# Shaping a nanobody interface on a phage connector protein

The target is a phage gp6-like head-tail connector protein, from a family that helps join a bacteriophage's head to its tail. The site comprises a largely hydrophobic helical surface, bordered by acidic residues, a histidine and adjoining loops. All structures and changes in binding described here come from computation, not measurement.

Target sequence: MIIAIETVREHCRIDADDSSEDSLLMIYIGAAKRHIEKWTRRNLYETNADAGFDTDEDRLLLDDDIRLVILLLVGHWYANREAVSDKNTSEMPLAVDALLQPYRIYGL

Starting nanobody: EVQLVESGGGLVQPGRSLTLSCAASGFTISDLLLGWYRQAPGKQRELVAAIYFDITVYADSVKGRFTISRDNAKNSIYLQMNSLRPEDTALYYCAAEDVFRNITYWGQGTQVTVSS

Predicted structure:
Amino acid sequence: MIIAIETVREHCRIDADDSSEDSLLMIYIGAAKRHIEKWTRRNLYETNADAGFDTDEDRLLLDDDIRLVILLLVGHWYANREAVSDKNTSEMPLAVDALLQPYRIYGL
Amino acid sequence: EVQLVESGGGLVQPGRSLTLSCAASGFTISDLLLGWYRQAPGKQRELVAAIYFDITVYADSVKGRFTISRDNAKNSIYLQMNSLRPEDTALYYCAAEDVFRNITYWGQGTQVTVSS
């Protein structure tokens, strides 16, 4: 799909054969997609054959730079999954914004 | 003491090459997100290239011309810059980010000036 679940496990330092949290990781992958789309103001397409790709001037095509962003977001949320404290998780890895900046569409 | 130290910048003519080096001390780079950033006068700092695990990424403006690499045994990060253009003129920084602790180590920067 967007990114191999095995790659996500490795990044989150989950054993390669431990699928017990895959449902949670898939939720985070979906959330990462929405985050990227909101931040850039673009729709993310997995392939150039996806419905809507050809007519969307502001399309964002999945490539390794976006896969890295997804990995960083998922890892961040996974590492902070139990942080139900009076402090919100607010600080994203620096590289997330740096990788997305070239794609950003500023609001009108 | 934790440090990143850049070297290899300088003044070069268009079309020439430079290799930037960044030596880390006080920490190990092998599990970190490693990157080269640049900032030209009056512009925002931009990511030039990054490497994390087996994933490498490049800004569109440098694809095919620049190559990021690392040598874990030397605890060092490199940027090979070929076919340099005047618009590559900037202060270049290396960075190493521990994305789980949300800590970023920065170098002091090395100047690259491409001018005839």
């Amino acid at each position: 799909m967007i990114i191999a679940i095995e790659t996500v496990r490795e990044h989150c330092r989950i054993d390669a054969d431990d699928s017990s949290e895959d449902s949670l990781l898939m939720i985070y992958i979906g959330a990462a997609k929405r985050h990227i789309e909101k931040w850039t103001r673009r729709n993310l397409y997995e392939t150039n054959a996806d419905a809507g790709f050809d007519t969307d001037e502001d399309r964002l095509l999945l490539d390794d730079d976006i896969r890295l962003v997804i990995l960083l977001l998922v890892g961040h949320w996974y590492a902070n999954r139990e942080a139900v404290s009076d402090k919100n998780t607010s600080e994203m890895p620096l590289a997330v914004d740096a990788l997305l900046q070239p794609y950003r569409i500023y609001g009108l | 003491e934790v440090q990143l130290v850049e070297s290899g910048g300088g003044l070069v003519q268009p079309g020439r090459s430079l290799t930037l080096s960044c030596a880390a001390s006080g920490f190990t780079i092998s599990d970190l997100l490693l990157g080269w950033y640049r900032q030209a006068p009056g512009k925002q700092r931009e990511l030039v290239a990054a490497i994390y695990f087996d994933i490498t990424v490049y800004a569109d403006s440098v694809k095919g011309r620049f190559t990021i690499s690392r040598d874990n045994a030397k605890n060092s990060i490199y940027l090979q810059m070929n076919s340099l253009r005047p618009e590559d003129t900037a202060l270049y920084y290396c960075a190493a980010e521990d994305v789980f602790r949300n800590i970023t180590y920065w170098g002091q920067g090395t100047q690259v000036t491409v001018s005839s």

Numbering is sequential along each chain and follows no antibody scheme. Every mutation is made in the nanobody, and each trial is compared with the parent, the best design so far.

## CDR3 and its CDR2 neighbours

With arginine in place of Asn102, predicted affinity falls relative to the parent. This CDR3 asparagine lies against target Glu91 and hydrogen-bonds to it, including to its backbone. Arginine might seem a natural partner for glutamate, but the variant cannot be placed reliably, suggesting that fit matters more here than opposite charge.

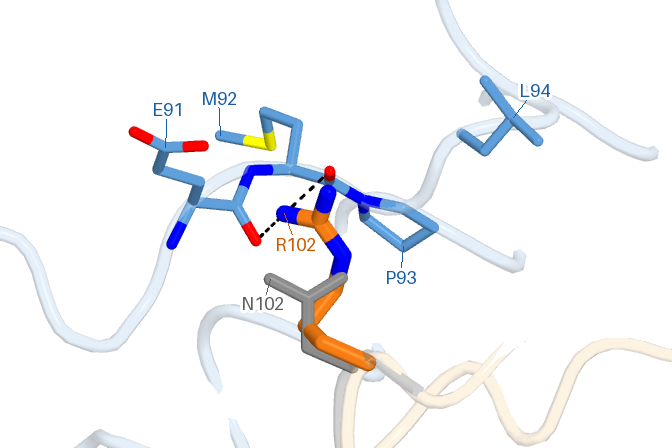
Arginine (new side chain, orange) in place of Asn102 (old side chain, gray), beside target Glu91, Met92 and Pro93 (blue). Here and below, any dashes link polar atoms that lie close in one sampled model; the text goes by what most predictions agree on, which may be fewer bonds.

Modelling suggests that, with leucine in place of Val99, the binder loses much of its affinity. The CDR3 valine nestles against target Leu72 and Pro93. No dependable complex emerges for leucine, which is also hydrophobic but may be too long for the space.

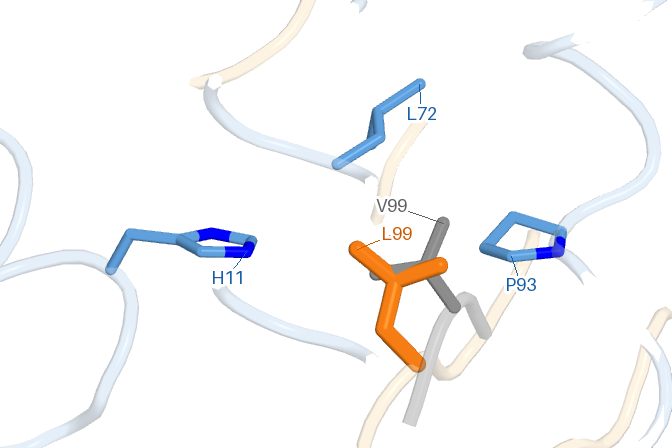
Leucine in place of Val99, with target His11, Leu72 and Pro93.

With phenylalanine in place of Tyr52, glycine in place of Val57 and lysine in place of Phe100, the computed hold on the target is far looser. In the parent's CDR2, Tyr52 hydrogen-bonds to target His11 and contacts Leu68 and Leu71, while Val57 meets target Asp64, Asp65, Leu68 and Leu99. In CDR3, Phe100 rests on target His11, Gly75 and Ala79. Losing a hydroxyl and hydrophobic surface could explain the result, but the variant's position is uncertain and no mutation is isolated.

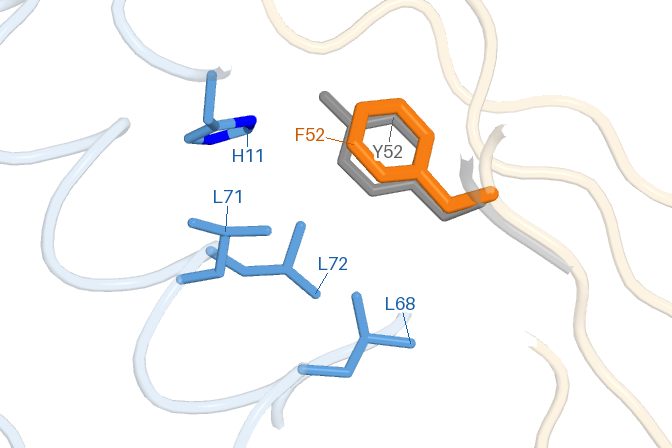
Phenylalanine in place of Tyr52, superimposed on the parent's pose, with target His11, Leu68 and Leu71.

Combining leucine in place of Thr56, histidine in place of Phe100 and isoleucine in place of Asn102 gives better predicted binding. His100 keeps contact with target His11 and exchanges Gly75 and Ala79 for Arg13, polar surroundings that may suit an imidazole. Ile102 gives up the asparagine's hydrogen bonds but extends along target Glu91, Met92 and Pro93, plausibly burying more nonpolar surface. CDR2 position 56 only grazes target Asp64, before and after. Nearby, binder Ile55 gains target Leu68, while binder Val57 loses target Asp64 and Leu68. The credit cannot be divided, and all three mutations pass into the new parent.

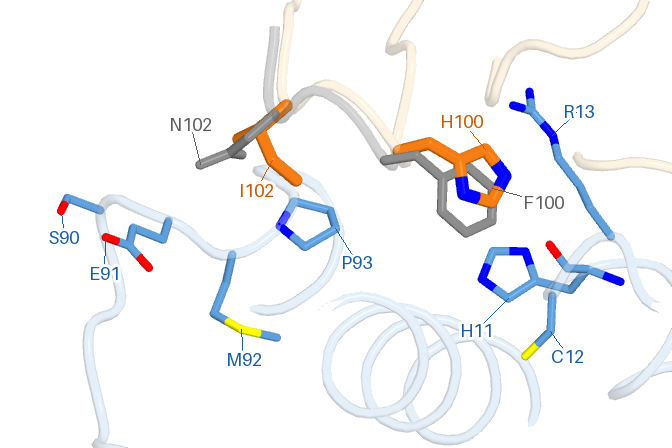
Isoleucine in place of Asn102 and histidine in place of Phe100, with target His11, Arg13, Glu91, Met92 and Pro93.

## The helical surface and its margins

The predicted effect of isoleucine in place of Leu33, histidine in place of Phe53 and methionine in place of Ile102 is strongly negative. Leu33, in CDR1, sits on target Leu68, Leu72 and Ala95, and Phe53, in CDR2, meets target Glu10. Altered branching at 33, polarity at 53 or flexibility at 102 could each disturb packing, and without a trustworthy complex the cause remains open.

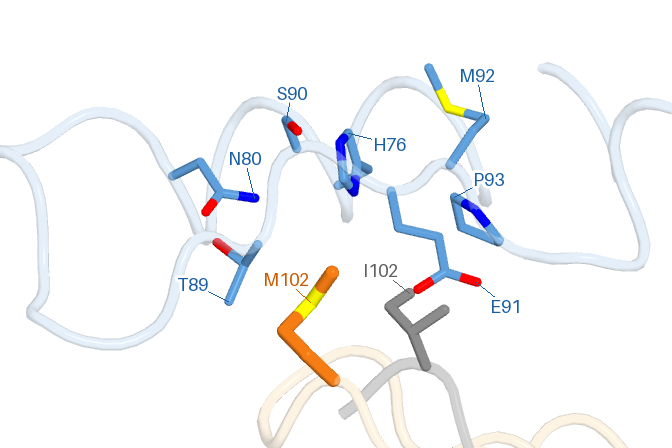
Methionine in place of Ile102, with target His76, Glu91, Met92 and Pro93.

Should the binder carry arginine in place of Ile55, lysine in place of His100 and arginine in place of Ile102, its affinity is expected to fall sharply. Long cationic chains replace residues that contact target Leu68, Arg13 and the Glu91 loop, respectively. The variant has no clear binding orientation, so charge burial and repulsion from target Arg13 are only possibilities.

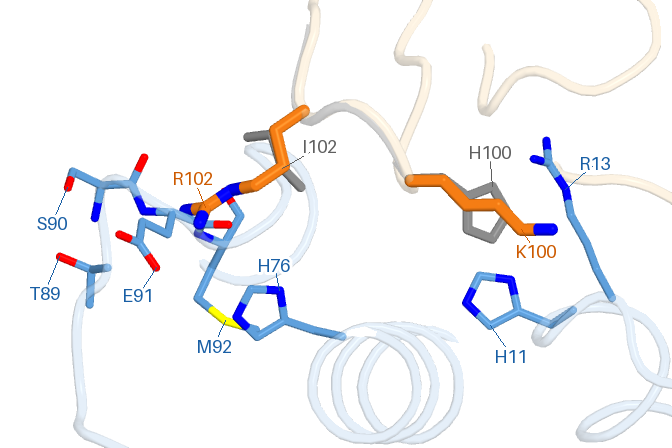
Arginine in place of Ile102 and lysine in place of His100, superimposed on the parent's pose, with target His11, Arg13 and Glu91.

For the variant with tryptophan in place of Val57, computed affinity drops steeply. The valine in this parent fits against target Asp65 and Leu99. The variant cannot be positioned with confidence, probably because an indole needs more room than these helices allow.

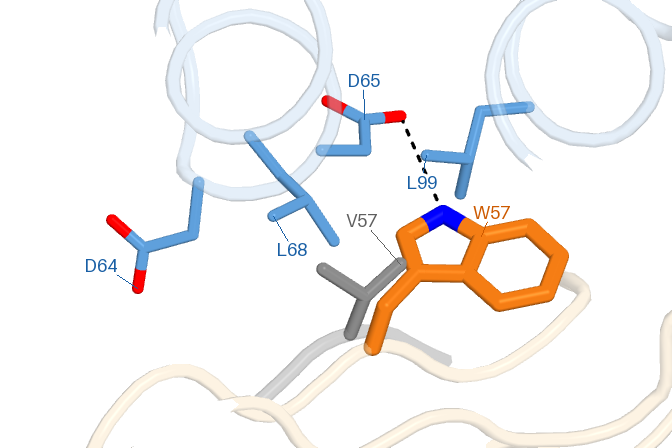
Tryptophan in place of Val57, with target Asp64, Asp65, Leu68 and Leu99.

Given valine in place of Leu33, leucine in place of Tyr52 and tyrosine in place of Phe53, the binder loses a great deal of modelled affinity. No reliable arrangement is found. Valine may fall short of target Leu68 and Leu72, leucine cannot reproduce the tyrosine's hydrogen bond to target His11, and position 53 adds a hydroxyl near target Glu10. Any of these could contribute.

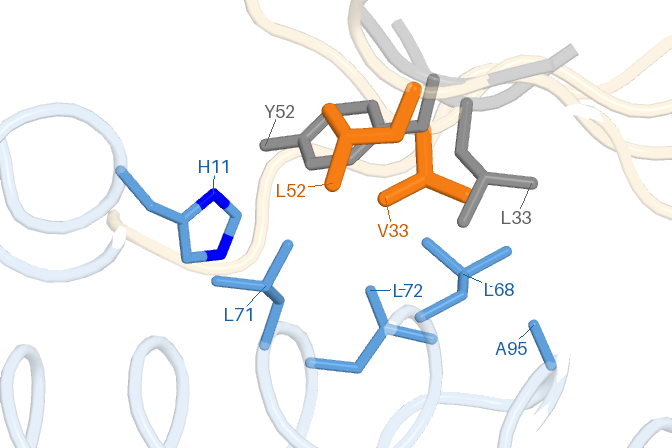
Leucine in place of Tyr52 and valine in place of Leu33, with target His11, Leu68, Leu71, Leu72 and Ala95.

With lysine in place of Glu97, the predicted hold is much looser than the parent's. This CDR3 glutamate lies against target Pro93 and Leu94 and hydrogen-bonds to the backbone of Leu94 and Ala95. A carboxylate can accept bonds from backbone amides, whereas charged lysine cannot, which likely explains why the variant finds no convincing position.

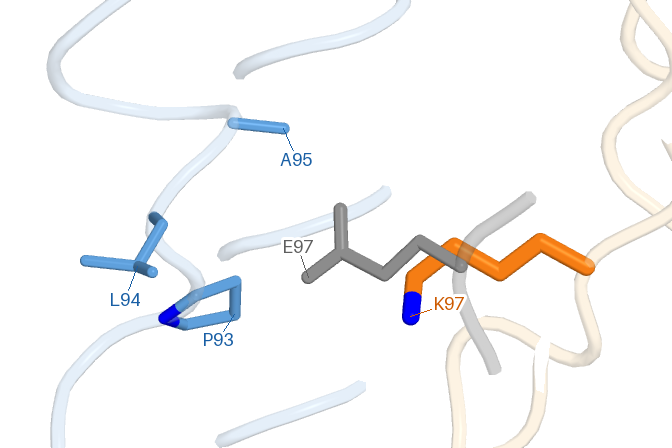
Lysine in place of Glu97, with target Pro93, Leu94 and Ala95.

Modelling leucine in place of Phe53 suggests better binding. Leucine preserves the contact with target Glu10 and adds His11, while binder Ile55 gains target Asp64. A smaller, nonplanar hydrophobe seems to settle more closely against this helix than the ring does. Leu53 is carried forward in the parent.

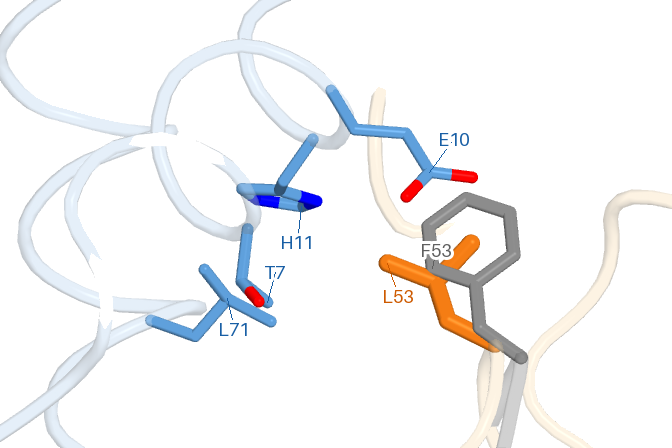
Leucine in place of Phe53, with target Thr7, Glu10, His11 and Leu71.

The computed effect of tyrosine in place of Leu33 is negative. Tyrosine retains target Ala95 but leaves Leu68 and Leu72 for Leu94 and Ala98, and binder Leu53 loses target His11. The ring apparently cannot occupy the leucine's space, and its new contacts do not seem to compensate.

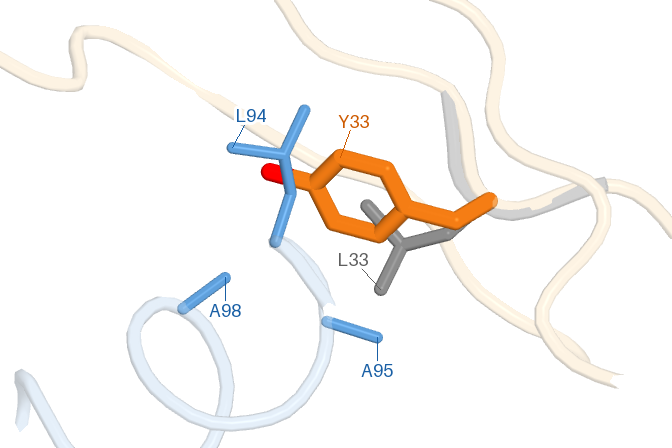
Tyrosine in place of Leu33, with the parent superimposed on the new pose, beside target Leu94, Ala95 and Ala98.

## The CDR3 and CDR2 rims

If the binder carries lysine in place of Leu56, glutamate in place of His100 and tyrosine in place of Ile102, its affinity is expected to fall. Glu100 forms a salt bridge with target Arg13, Tyr102 keeps the loop contacts and hydrogen-bonds to target His76, and binder Thr104 gains target Leu94. Lys56 remains marginal to target Asp64. However, position 100 loses target His11, whose backbone His100 hydrogen-bonds to in the current parent. That loss may outweigh the gains, although this trial does not isolate it.

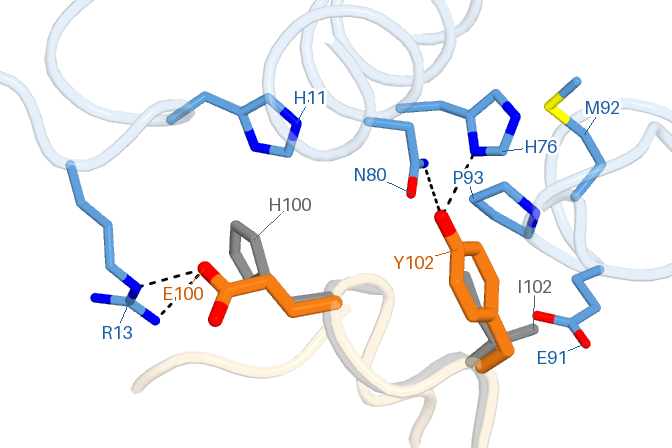
Tyrosine in place of Ile102 and glutamate in place of His100, with target His11, Arg13, His76 and Glu91.

With lysine in place of Leu53, predicted affinity stays about level. Lysine only brushes target Glu10 and His11, forming no salt bridge. Binder Ile55 loses target Asp64 while binder Thr104 gains target Leu94. These contacts do not fully explain the tolerance, and the parent keeps leucine.

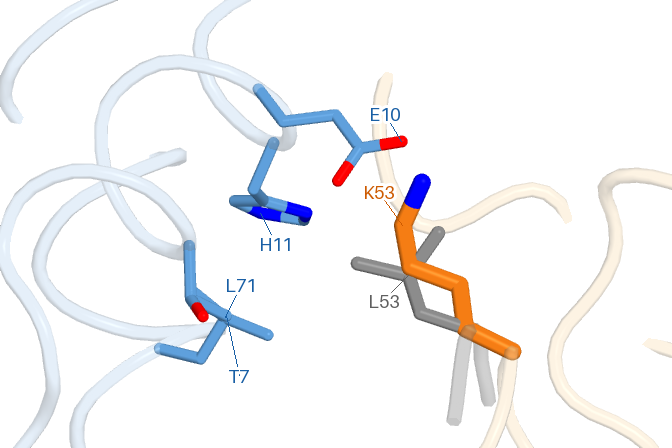
Lysine in place of Leu53, with target Thr7, Glu10 and His11.

Modelling indicates that, with tyrosine in place of Val57, arginine in place of Ile102 and asparagine in place of Thr104, the binder suffers a large loss of affinity. Val57 now contacts target Asp65, Leu68 and Leu99, whereas CDR3 Thr104 scarcely reaches target Leu94. The complex is poorly defined, but bulk at 57 and arginine at 102 are plausible causes, since both echo unfavourable single mutations.

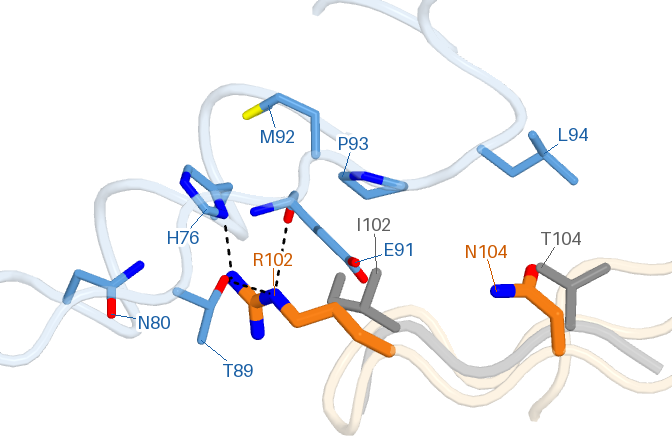
Arginine in place of Ile102 and asparagine in place of Thr104, with target Glu91, Met92, Pro93 and Leu94.

Calculations for leucine in place of His100 suggest far poorer binding. Leucine contacts target Arg13 and Gly75 but loses both the packing and the backbone hydrogen bond with target His11. This single mutation supports the inference that engaging His11 matters more here than hydrophobicity alone.

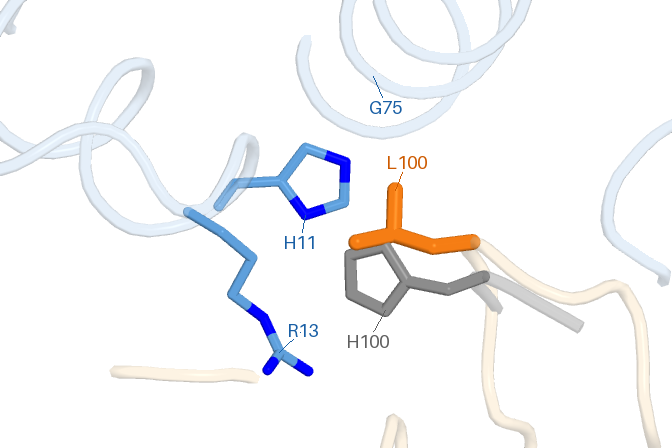
Leucine in place of His100, with target His11, Arg13 and Gly75.

Together, leucine in place of Ile55, isoleucine in place of Val57 and serine in place of His100 have a strongly negative predicted effect. Both CDR2 positions keep their partners, with Leu55 adding target Arg67 and Ile57 adding target Asp64, but Ser100 makes no persistent contact. Removing the histidine is a likely cause, although crowding in CDR2 cannot be excluded.

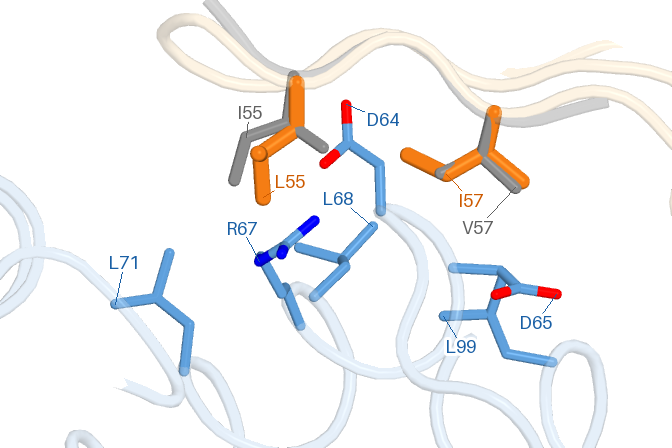
Isoleucine in place of Val57 and leucine in place of Ile55, with target Asp64, Arg67, Leu68 and Leu99.

## The interface as a whole

The best design carries leucine in place of both Phe53 and Thr56, histidine in place of Phe100 and isoleucine in place of Asn102. Its predicted binding is far better than that of the starting nanobody, and its interface is modelled with moderate confidence.

Final nanobody: EVQLVESGGGLVQPGRSLTLSCAASGFTISDLLLGWYRQAPGKQRELVAAIYLDILVYADSVKGRFTISRDNAKNSIYLQMNSLRPEDTALYYCAAEDVHRIITYWGQGTQVTVSS

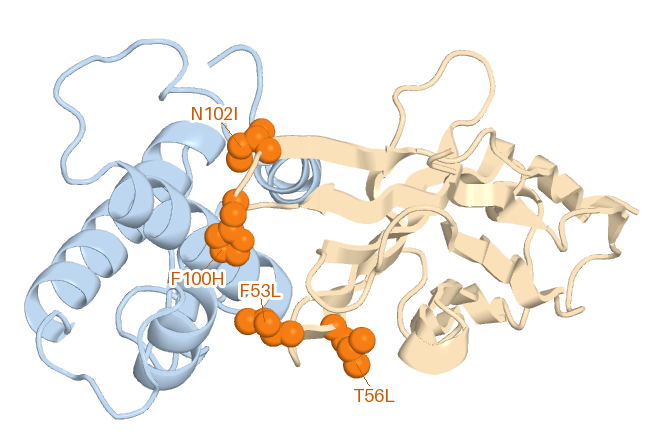
The final complex, with the target pale blue, the binder pale orange and side chains that differ from the start as orange spheres.

The predictions favour closely fitted aliphatic residues on the target's leucine-rich surface: binder Leu33, Val57 and Val99, supported by Ile55 and framework Tyr37, Leu47 and Trp106. Around these they favour specific hydrogen bonds, from binder Tyr52 and His100 to target His11, and from binder Glu97 to the backbone of target Leu94 and Ala95. Binder position 53 does better with leucine than phenylalanine and tolerates lysine. Isoleucine appears to suit position 102, though it is introduced only in combination.

They disfavour enlarging binder positions 33, 57 or 99, reversing the charge at 97, placing arginine at 102, and giving up the contact between position 100 and target His11, even in exchange for a salt bridge.